Side-chain swaps in a minibinder against a bacterial carboxymuconolactone decarboxylase family protein

A phenylalanine on a helix near the N-terminus was the most distinctive residue of the site on this target, a bacterial protein of the carboxymuconolactone decarboxylase family. The site also took in proline-rich loops and short strands near the C-terminus. The binder was a three-helix protein of 76 residues. All structures and binding outcomes reported here came from computation, and none was measured.

Target sequence: MSSRIPLPTDPSVPKYGTPVDFAVAAFAAAVVRQRALDPTTTELVRLRCARVHDCRLCQSVRNVEAGEVDESLATQVDHHETSVLSERHRVALRLTDAMILDPSAADEALRADARRLFTETEIAELLLDVVKWSQQKASVALRIEVAPREGLSELSFDADGQARVGGAL

Starting binder sequence: SSEYSDEELEEMVRFAKENGFTKEEVLATINGRKNQVKGYKEIAEEDGDDEEEIERYDEMLEQLDRQEAQAEKVYA

Computed backbone of the complex, before any changes:
Amino acid sequence: MSSRIPLPTDPSVPKYGTPVDFAVAAFAAAVVRQRALDPTTTELVRLRCARVHDCRLCQSVRNVEAGEVDESLATQVDHHETSVLSERHRVALRLTDAMILDPSAADEALRADARRLFTETEIAELLLDVVKWSQQKASVALRIEVAPREGLSELSFDADGQARVGGAL
Amino acid sequence: SSEYSDEELEEMVRFAKENGFTKEEVLATINGRKNQVKGYKEIAEEDGDDEEEIERYDEMLEQLDRQEAQAEKVYA
Repeated sequence: MSSRIPLPTDPSVPKYGTPVDFAVAAFAAAVVRQRALDPTTTELVRLRCARVHDCRLCQSVRNVEAGEVDESLATQVDHHETSVLSERHRVALRLTDAMILDPSAADEALRADARRLFTETEIAELLLDVVKWSQQKASVALRIEVAPREGLSELSFDADGQARVGGAL
Repeated sequence: SSEYSDEELEEMVRFAKENGFTKEEVLATINGRKNQVKGYKEIAEEDGDDEEEIERYDEMLEQLDRQEAQAEKVYA
């Protein structure tokens, strides 16, 4: 009997192999359809998650809607607190780190900075984005996520929020 | 070969319906997965990956077609 946990490069199977997987997919699509947060911030948050999670697939793609994020900007997520990123971007990435590493790091000062730099709707979207990108932790833990090629590929989302990995960059 | 029987694919769709997902939402998810697999297949073909990997993607697309049929049945 074959495993219910997906093998590498098998996006056709439900992510967890359970009846809940449509709910998981619907959540992911709904999060992507939120458009309060600007694409540059969304992509930087996604890339930070990809680096911290060590997700090979996630690190191999770049969102076509985030054209401002070239590779020079993308590398800034590795040292974002001392980087040339804007204050808005640095605070978004500090929130991201708190969500994925240590929630107590979102202290009063960070929360105050977030409220100053973002609307409540933008903060909610950012936090949900982090939850969505964190779904890949299961695949990373099992080492079943793989990049489709050695270089970078386009990442896009259709109007329904469904992801597609496409051409070489 | 398929990893899931028609009954298992139906159960996943039926759970979604019982939890308030519309037919359109379920079909959008299935279509999105097809597009992901098609994208990976195109990359494998472009990069000259072996025929076994390409055949695997076709099997995945067949399973998704089967699940789409279950969605049409469940929401009929």

In the starting complex, that phenylalanine, target F22, touched all three binder helices. Each candidate was compared with the reference, meaning the best design up to that point, which was initially the starting binder. All swaps were made in the binder.

(1) The swap was M to E at position 12, in helix 1, where the methionine lay against target G17, P19 and F22. The model output indicated essentially unaltered binding. The glutamate touched target P14 and F22, while binder I43 gained contact with target V165 and G166 and binder Q67 left target F22. These shifts may have offset one another. The reference was kept.

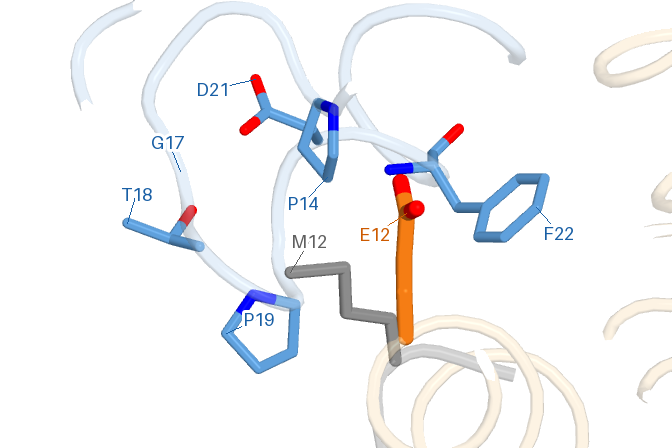
M to E at position 12, with the old side chain in gray, the new one in orange and target residues, including P14, G17, P19 and F22, in blue. These views use one predicted model apiece and draw its polar contacts as dashes; the text counts only contacts that most of the models share.

(2) The swap was E to D at position 53, a helix 3 residue that only grazed target T9. Relative to the reference, the candidate showed no clear change in predicted affinity. The shorter aspartate kept the charge but made no lasting target contact, suggesting that the original touch had contributed little. The swap was not retained.

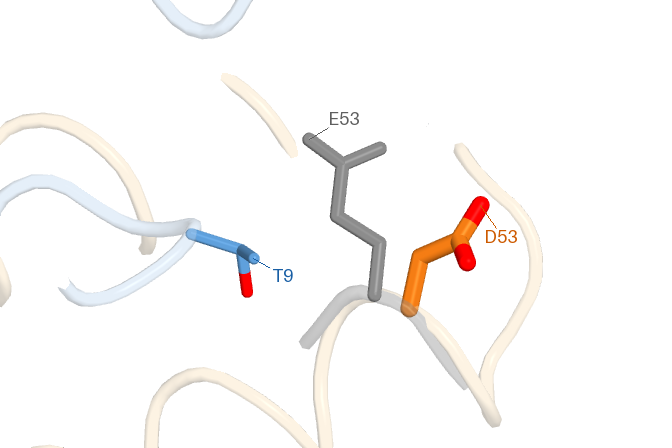
E to D at position 53, with target T9.

(3) The swap was G to Y at position 39, in helix 2, where the glycine made marginal contact with target R164 and V165. Following this swap, the binder was predicted to bind much more weakly. It could not be placed reliably on the target, so no new contacts could be assigned. Glycine probably let the helix approach the target strand closely, leaving no room for an aromatic ring. G39 stayed.

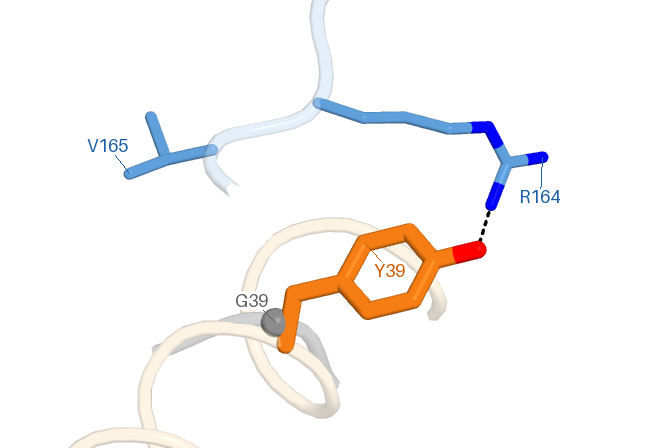
G to Y at position 39, with target R164 and V165.

(4) The swap was I to T at position 43, in helix 2, where the isoleucine rested on target P148 and R149. With threonine in place, binding was expected to weaken. No dependable bound arrangement emerged. Threonine is branched like isoleucine but smaller and polar, and plausibly made a poorer partner for the proline ring and the aliphatic part of the arginine. The reference was unchanged.

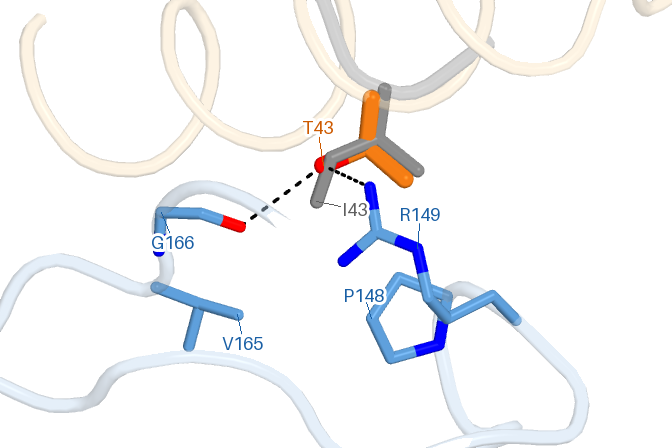
I to T at position 43, with target P148, R149, V165 and G166.

(5) The swap was L to T at position 64, a helix 3 residue in contact with target S12. Modelled binding was about the same as for the reference. The threonine had no persistent target partner, which suggested that a leucine against this small polar residue had added little. L64 was kept.

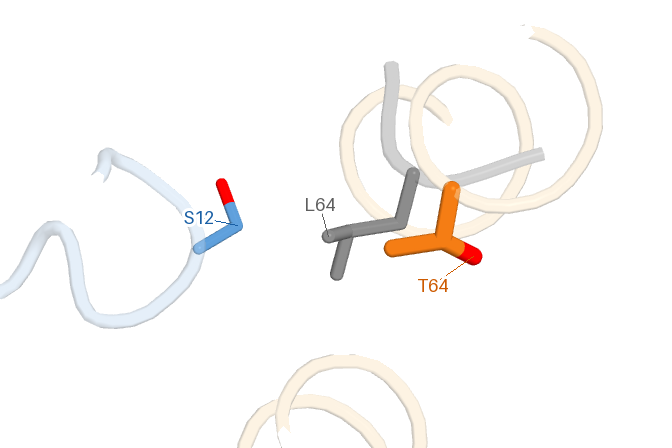
L to T at position 64, with target S12.

(6) The swap was Q to M at position 36, in helix 2, where the glutamine hydrogen-bonded to the backbone of target A163. Compared with the reference, this binder showed a gain in predicted affinity. The methionine lay along target A163, R164 and V165, and binder N35 gained a hydrogen bond to target D158, while several contacts around the target's F22 helix were exchanged. A flexible nonpolar chain covering the strand was apparently worth more than the hydrogen bond it replaced. This candidate became the reference.

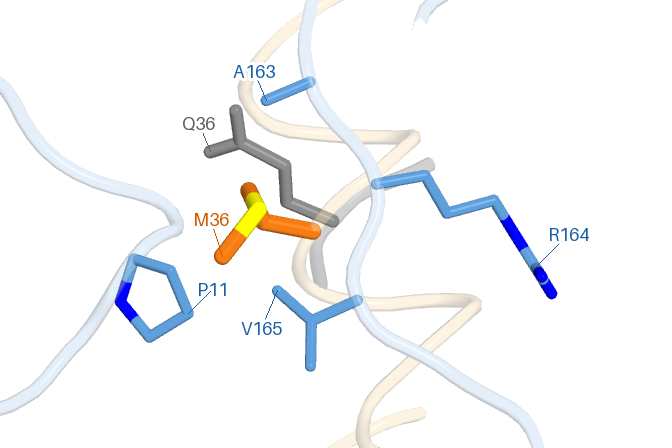
Q to M at position 36, with target P11, A163, R164 and V165.

(7) The swap was Q to N at position 63, in helix 3, where the glutamine hydrogen-bonded to target S12. Afterwards, the binder was predicted to bind about as strongly as before. The shorter amide only brushed target S12, while binder F15 and F21 regained contact with target V20 and A26, respectively. The hydrogen bond appeared dispensable, perhaps because water could replace it. The swap was not carried forward.

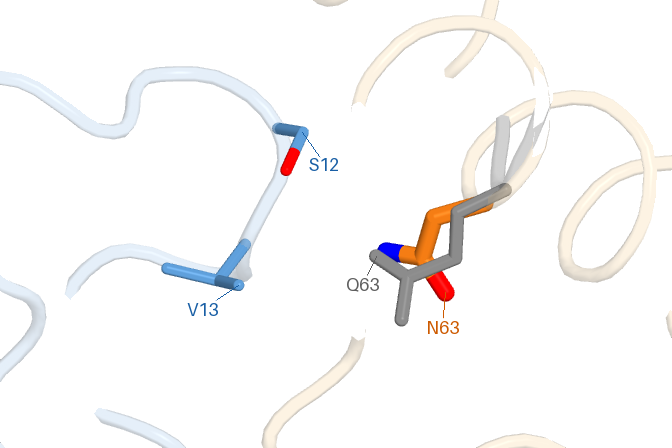
Q to N at position 63, with target S12 and V13.

(8) The swap was A to V at position 16, in helix 1, where the alanine sat against target F22. When it was applied, computed binding weakened. The valine still touched target F22, but binder Y4 and M12 lost target G17 and binder L9 lost target P14, with some gains elsewhere. The extra methyl groups may have nudged helix 1 away from the target loop, and valine also suits a helix less well than alanine does. A16 was retained.

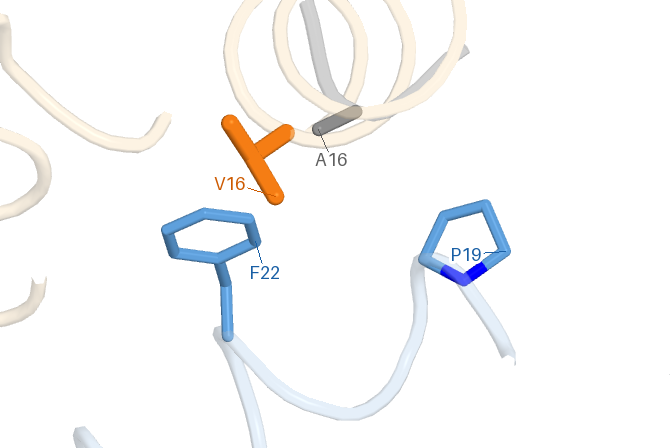
A to V at position 16, with target P19 and F22.

(9) The swap was M to S at position 60, in helix 3, where the methionine leaned on target D10 and S12. The model output pointed to improved binding. The serine hydrogen-bonded to both residues, and a small hydroxyl probably suited this polar, acidic stretch better than a long nonpolar chain. Other contacts shifted too, with binder M12 returning to target F22 and binder N35 losing target D158. The candidate, carrying M36 and S60, became the reference.

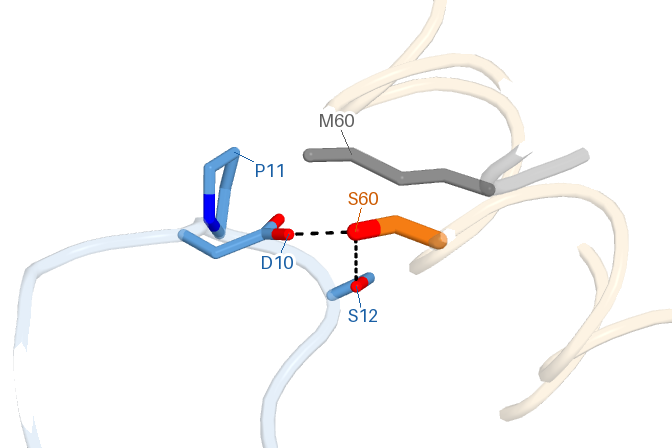
M to S at position 60, with target D10, P11 and S12.

(10) Two swaps were made together, E to W at position 8 in helix 1 and R to W at position 33 in helix 2. The glutamate had hydrogen-bonded to target S2, and the arginine had lain against target P14. Against the reference, the candidate gained predicted affinity. Binder W8 covered target P19 and hydrogen-bonded to the backbone of target G17, while binder W33 spanned target P14, D21, F22 and A25. Broad indole rings suit proline and aromatic surfaces, but the gain could not be apportioned between the swaps. Both entered the reference.

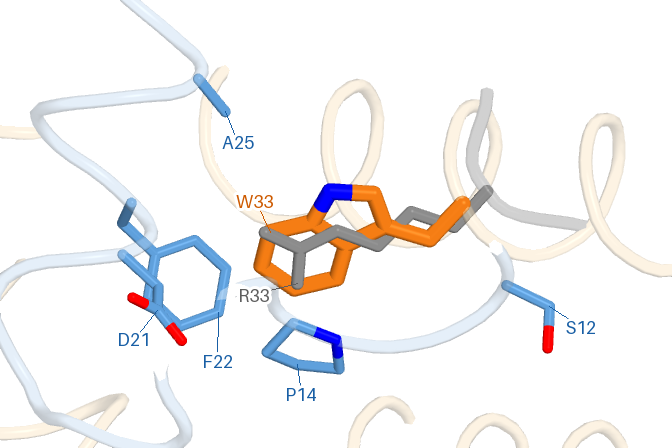
R to W at position 33, with target S12, P14, D21, F22 and A25.

(11) The swap was F to I at position 21, in the loop between binder helices 1 and 2, where the ring touched target A23 and A26. Following the swap, predicted binding was about as strong as before. The isoleucine met target F22 and A23, and binder E25 took up contact with target A26. A nonpolar side chain seemed sufficient here, whether aromatic or not. The reference kept its phenylalanine.

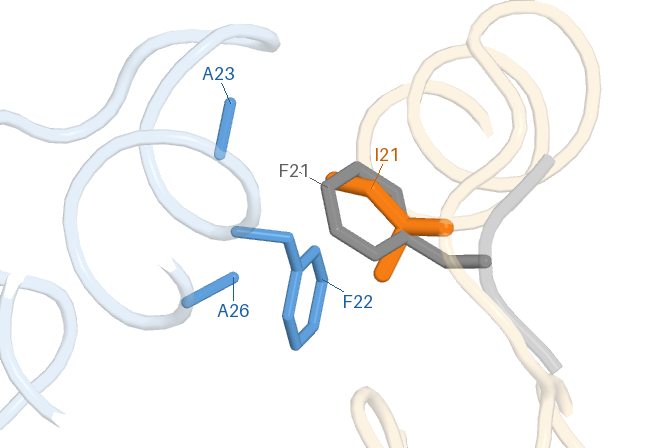
F to I at position 21, with target F22, A23 and A26.

(12) The swap was W to V at position 33, where the tryptophan bridged target P14, D21, F22 and A25. With valine there, binding was expected to weaken sharply. The valine made only glancing contact with target V13, and binder M12 lost target P14. Nonpolar character alone was evidently insufficient, and the position probably needed the reach and breadth of the indole. W33 stayed. This result supported its importance but left the contribution of binder W8 untested.

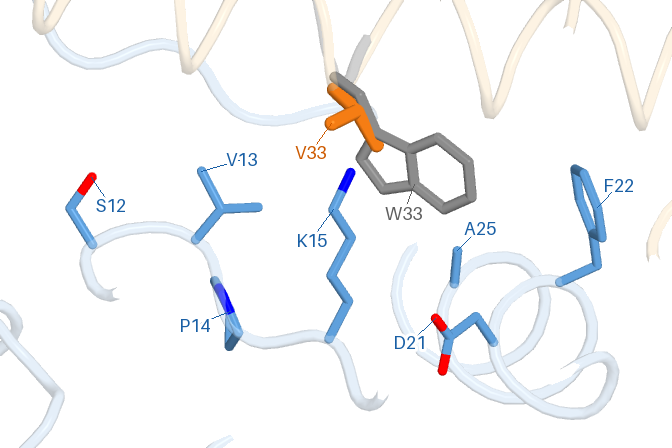
W to V at position 33, with target residues including V13, P14, D21, F22 and A25.

(13) The swap was I to K at position 43, where the isoleucine now contacted target P148, R149 and V165. The model output indicated greatly impaired binding. The lysine hydrogen-bonded to target S153 but no longer touched target P148 or V165, and it brought a positive charge close to target R149. Binder N35 also lost its backbone hydrogen bond to target R164. Repulsion probably compounded the loss of nonpolar fit already suspected with threonine. The swap was dropped.

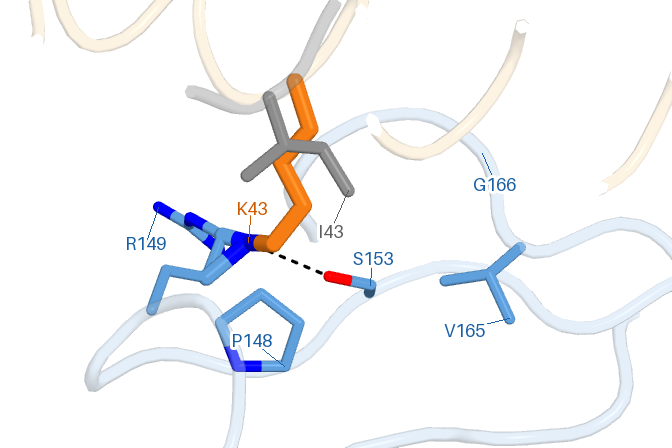
I to K at position 43, with target P148, R149, S153 and V165.

(14) The swap was F to I at position 15, in helix 1, where the ring lay across target P19 and V20. Relative to the reference, the candidate showed a loss of predicted affinity. The isoleucine reached only target P19. Binder M12 gained contacts, but binder W33 lost target A25 and binder Q67 lost target F22. Unlike binder position 21, this position seemed to need the span of the ring. F15 was kept.

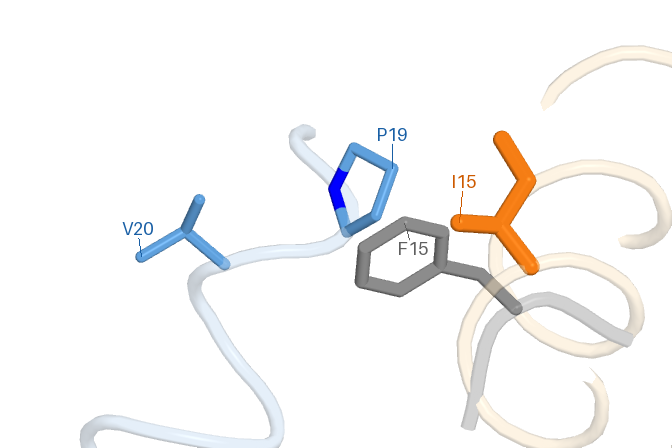
F to I at position 15, with target P19 and V20.

(15) The swap was N to R at position 35, in helix 2, where the asparagine was linked to target R164 by a backbone hydrogen bond. The resulting binder was predicted to bind about as strongly as the reference. The arginine formed a salt bridge with target D158, hydrogen-bonded to the backbone of target Q162 and lay against target R164, which binder M36 no longer touched. The new polar contacts may only have repaid the cost of ordering and desolvating a long charged chain. The reference stood.

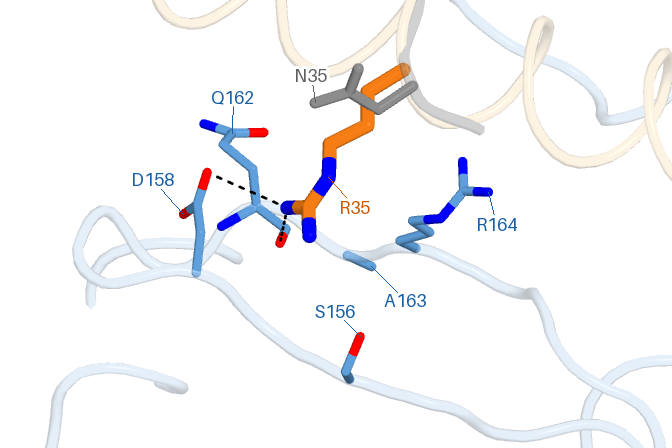
N to R at position 35, with target D158, Q162, A163 and R164.

(16) The swap was I to V at position 30, in helix 2, where the isoleucine abutted target F22. When it was applied, modelled binding weakened. The valine still touched target F22, but binder V13 no longer did, and a regained hydrogen bond from binder S60 to target D10 did not compensate. Removing a single carbon probably loosened the pocket around the target ring. I30 was retained.

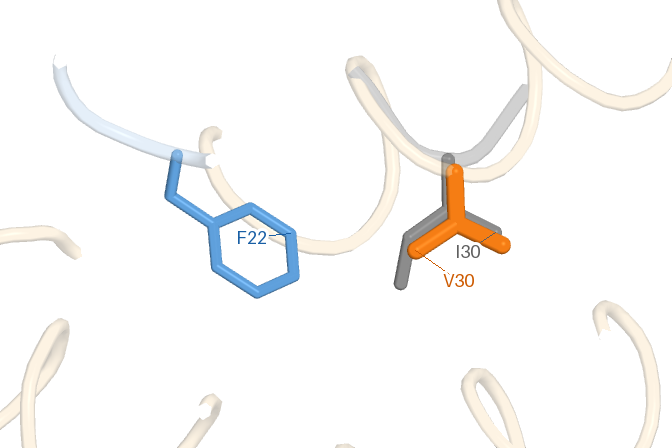
I to V at position 30, with target F22.

(17) The swap was G to K at position 32, in helix 2, where the glycine lightly touched target Q162 and A163. The model output showed severely impaired binding. The lysine contacted target Q162 and hydrogen-bonded to the backbone of target D160, but it lay near the like charge of target R33, and binder N35 lost its bond to target R164. Crowding and repulsion were both plausible causes and could not be separated. G32 stayed.

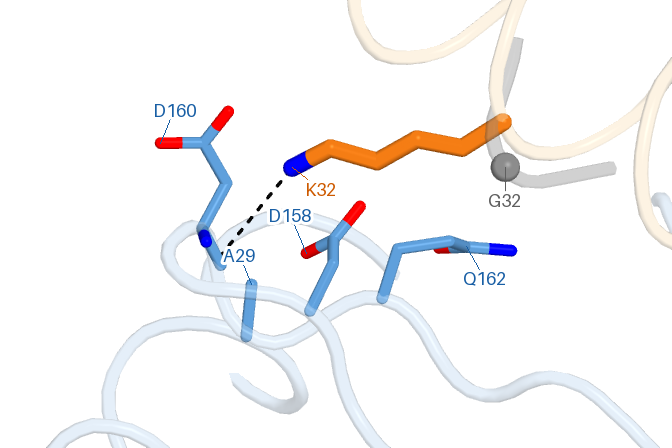
G to K at position 32, with target A29, D158, D160 and Q162.

(18) The swap was I to Y at position 43, where the isoleucine sat against target P148, R149 and V165. Compared with the reference, this binder showed a large loss of predicted affinity. The tyrosine kept target P148 and R149 but not V165, and the salt bridge from binder E42 to target R164 disappeared. Taken with threonine and lysine, the result suggested a niche fitted to a medium-sized aliphatic side chain. The swap was not adopted.

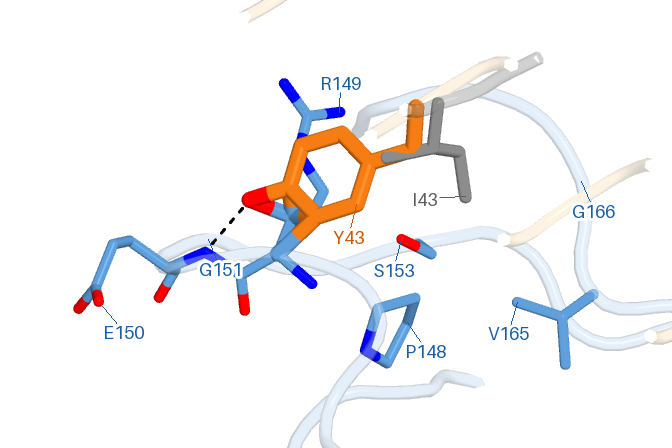
I to Y at position 43, with target residues including P148, R149, S153 and V165.

The best design overall was candidate 10, which differed from the start by E to W at position 8, R to W at position 33, Q to M at position 36 and M to S at position 60. It was predicted to bind far better than the starting binder, and its interface was modelled with confidence.

Final binder sequence: SSEYSDEWLEEMVRFAKENGFTKEEVLATINGWKNMVKGYKEIAEEDGDDEEEIERYDESLEQLDRQEAQAEKVYA

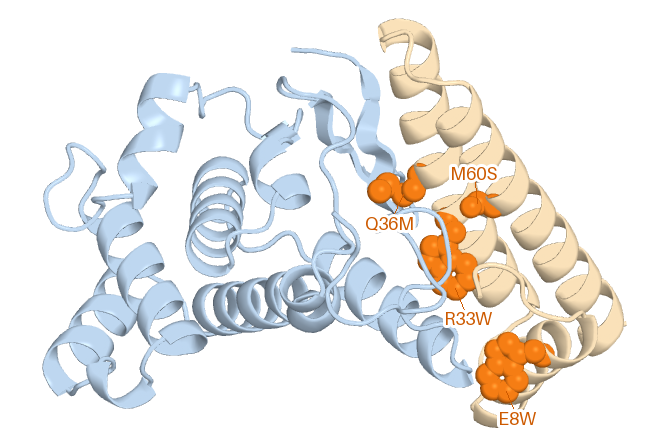
The whole final complex, with the target in pale blue, the binder in pale orange and the side chains that differ from the start as orange spheres.

Taken together, the predictions favored a close-fitting, largely nonpolar pocket around target F22, lined by binder V13, A16, V26, T29, I30 and W33. They favored a large aromatic at position 33, isoleucine over valine at 30 and alanine over valine at 16. Target P19 and V20 were better served by phenylalanine than by isoleucine at binder position 15. Binder W8 also covered target P19, although it was never assessed alone.

Along the target's C-terminal strands and loop, the predictions favored methionine at binder position 36 and isoleucine at 43. Nearby, binder Y40 met target P11 and P148, and binder E42 and E46 formed salt bridges with target R164 and R149, but these positions were not varied. Beside target D10 and S12, serine was preferred to methionine at binder position 60, although its hydrogen bonds did not persist in the final model. Binder positions 12, 21, 35, 53, 63 and 64 tolerated the swaps tried, without predicted benefit. The predictions disfavored large side chains in place of binder G32 and G39, lysine near target R33 or R149, a polar or bulky residue at binder position 43, and trimming binder F15, I30 or W33.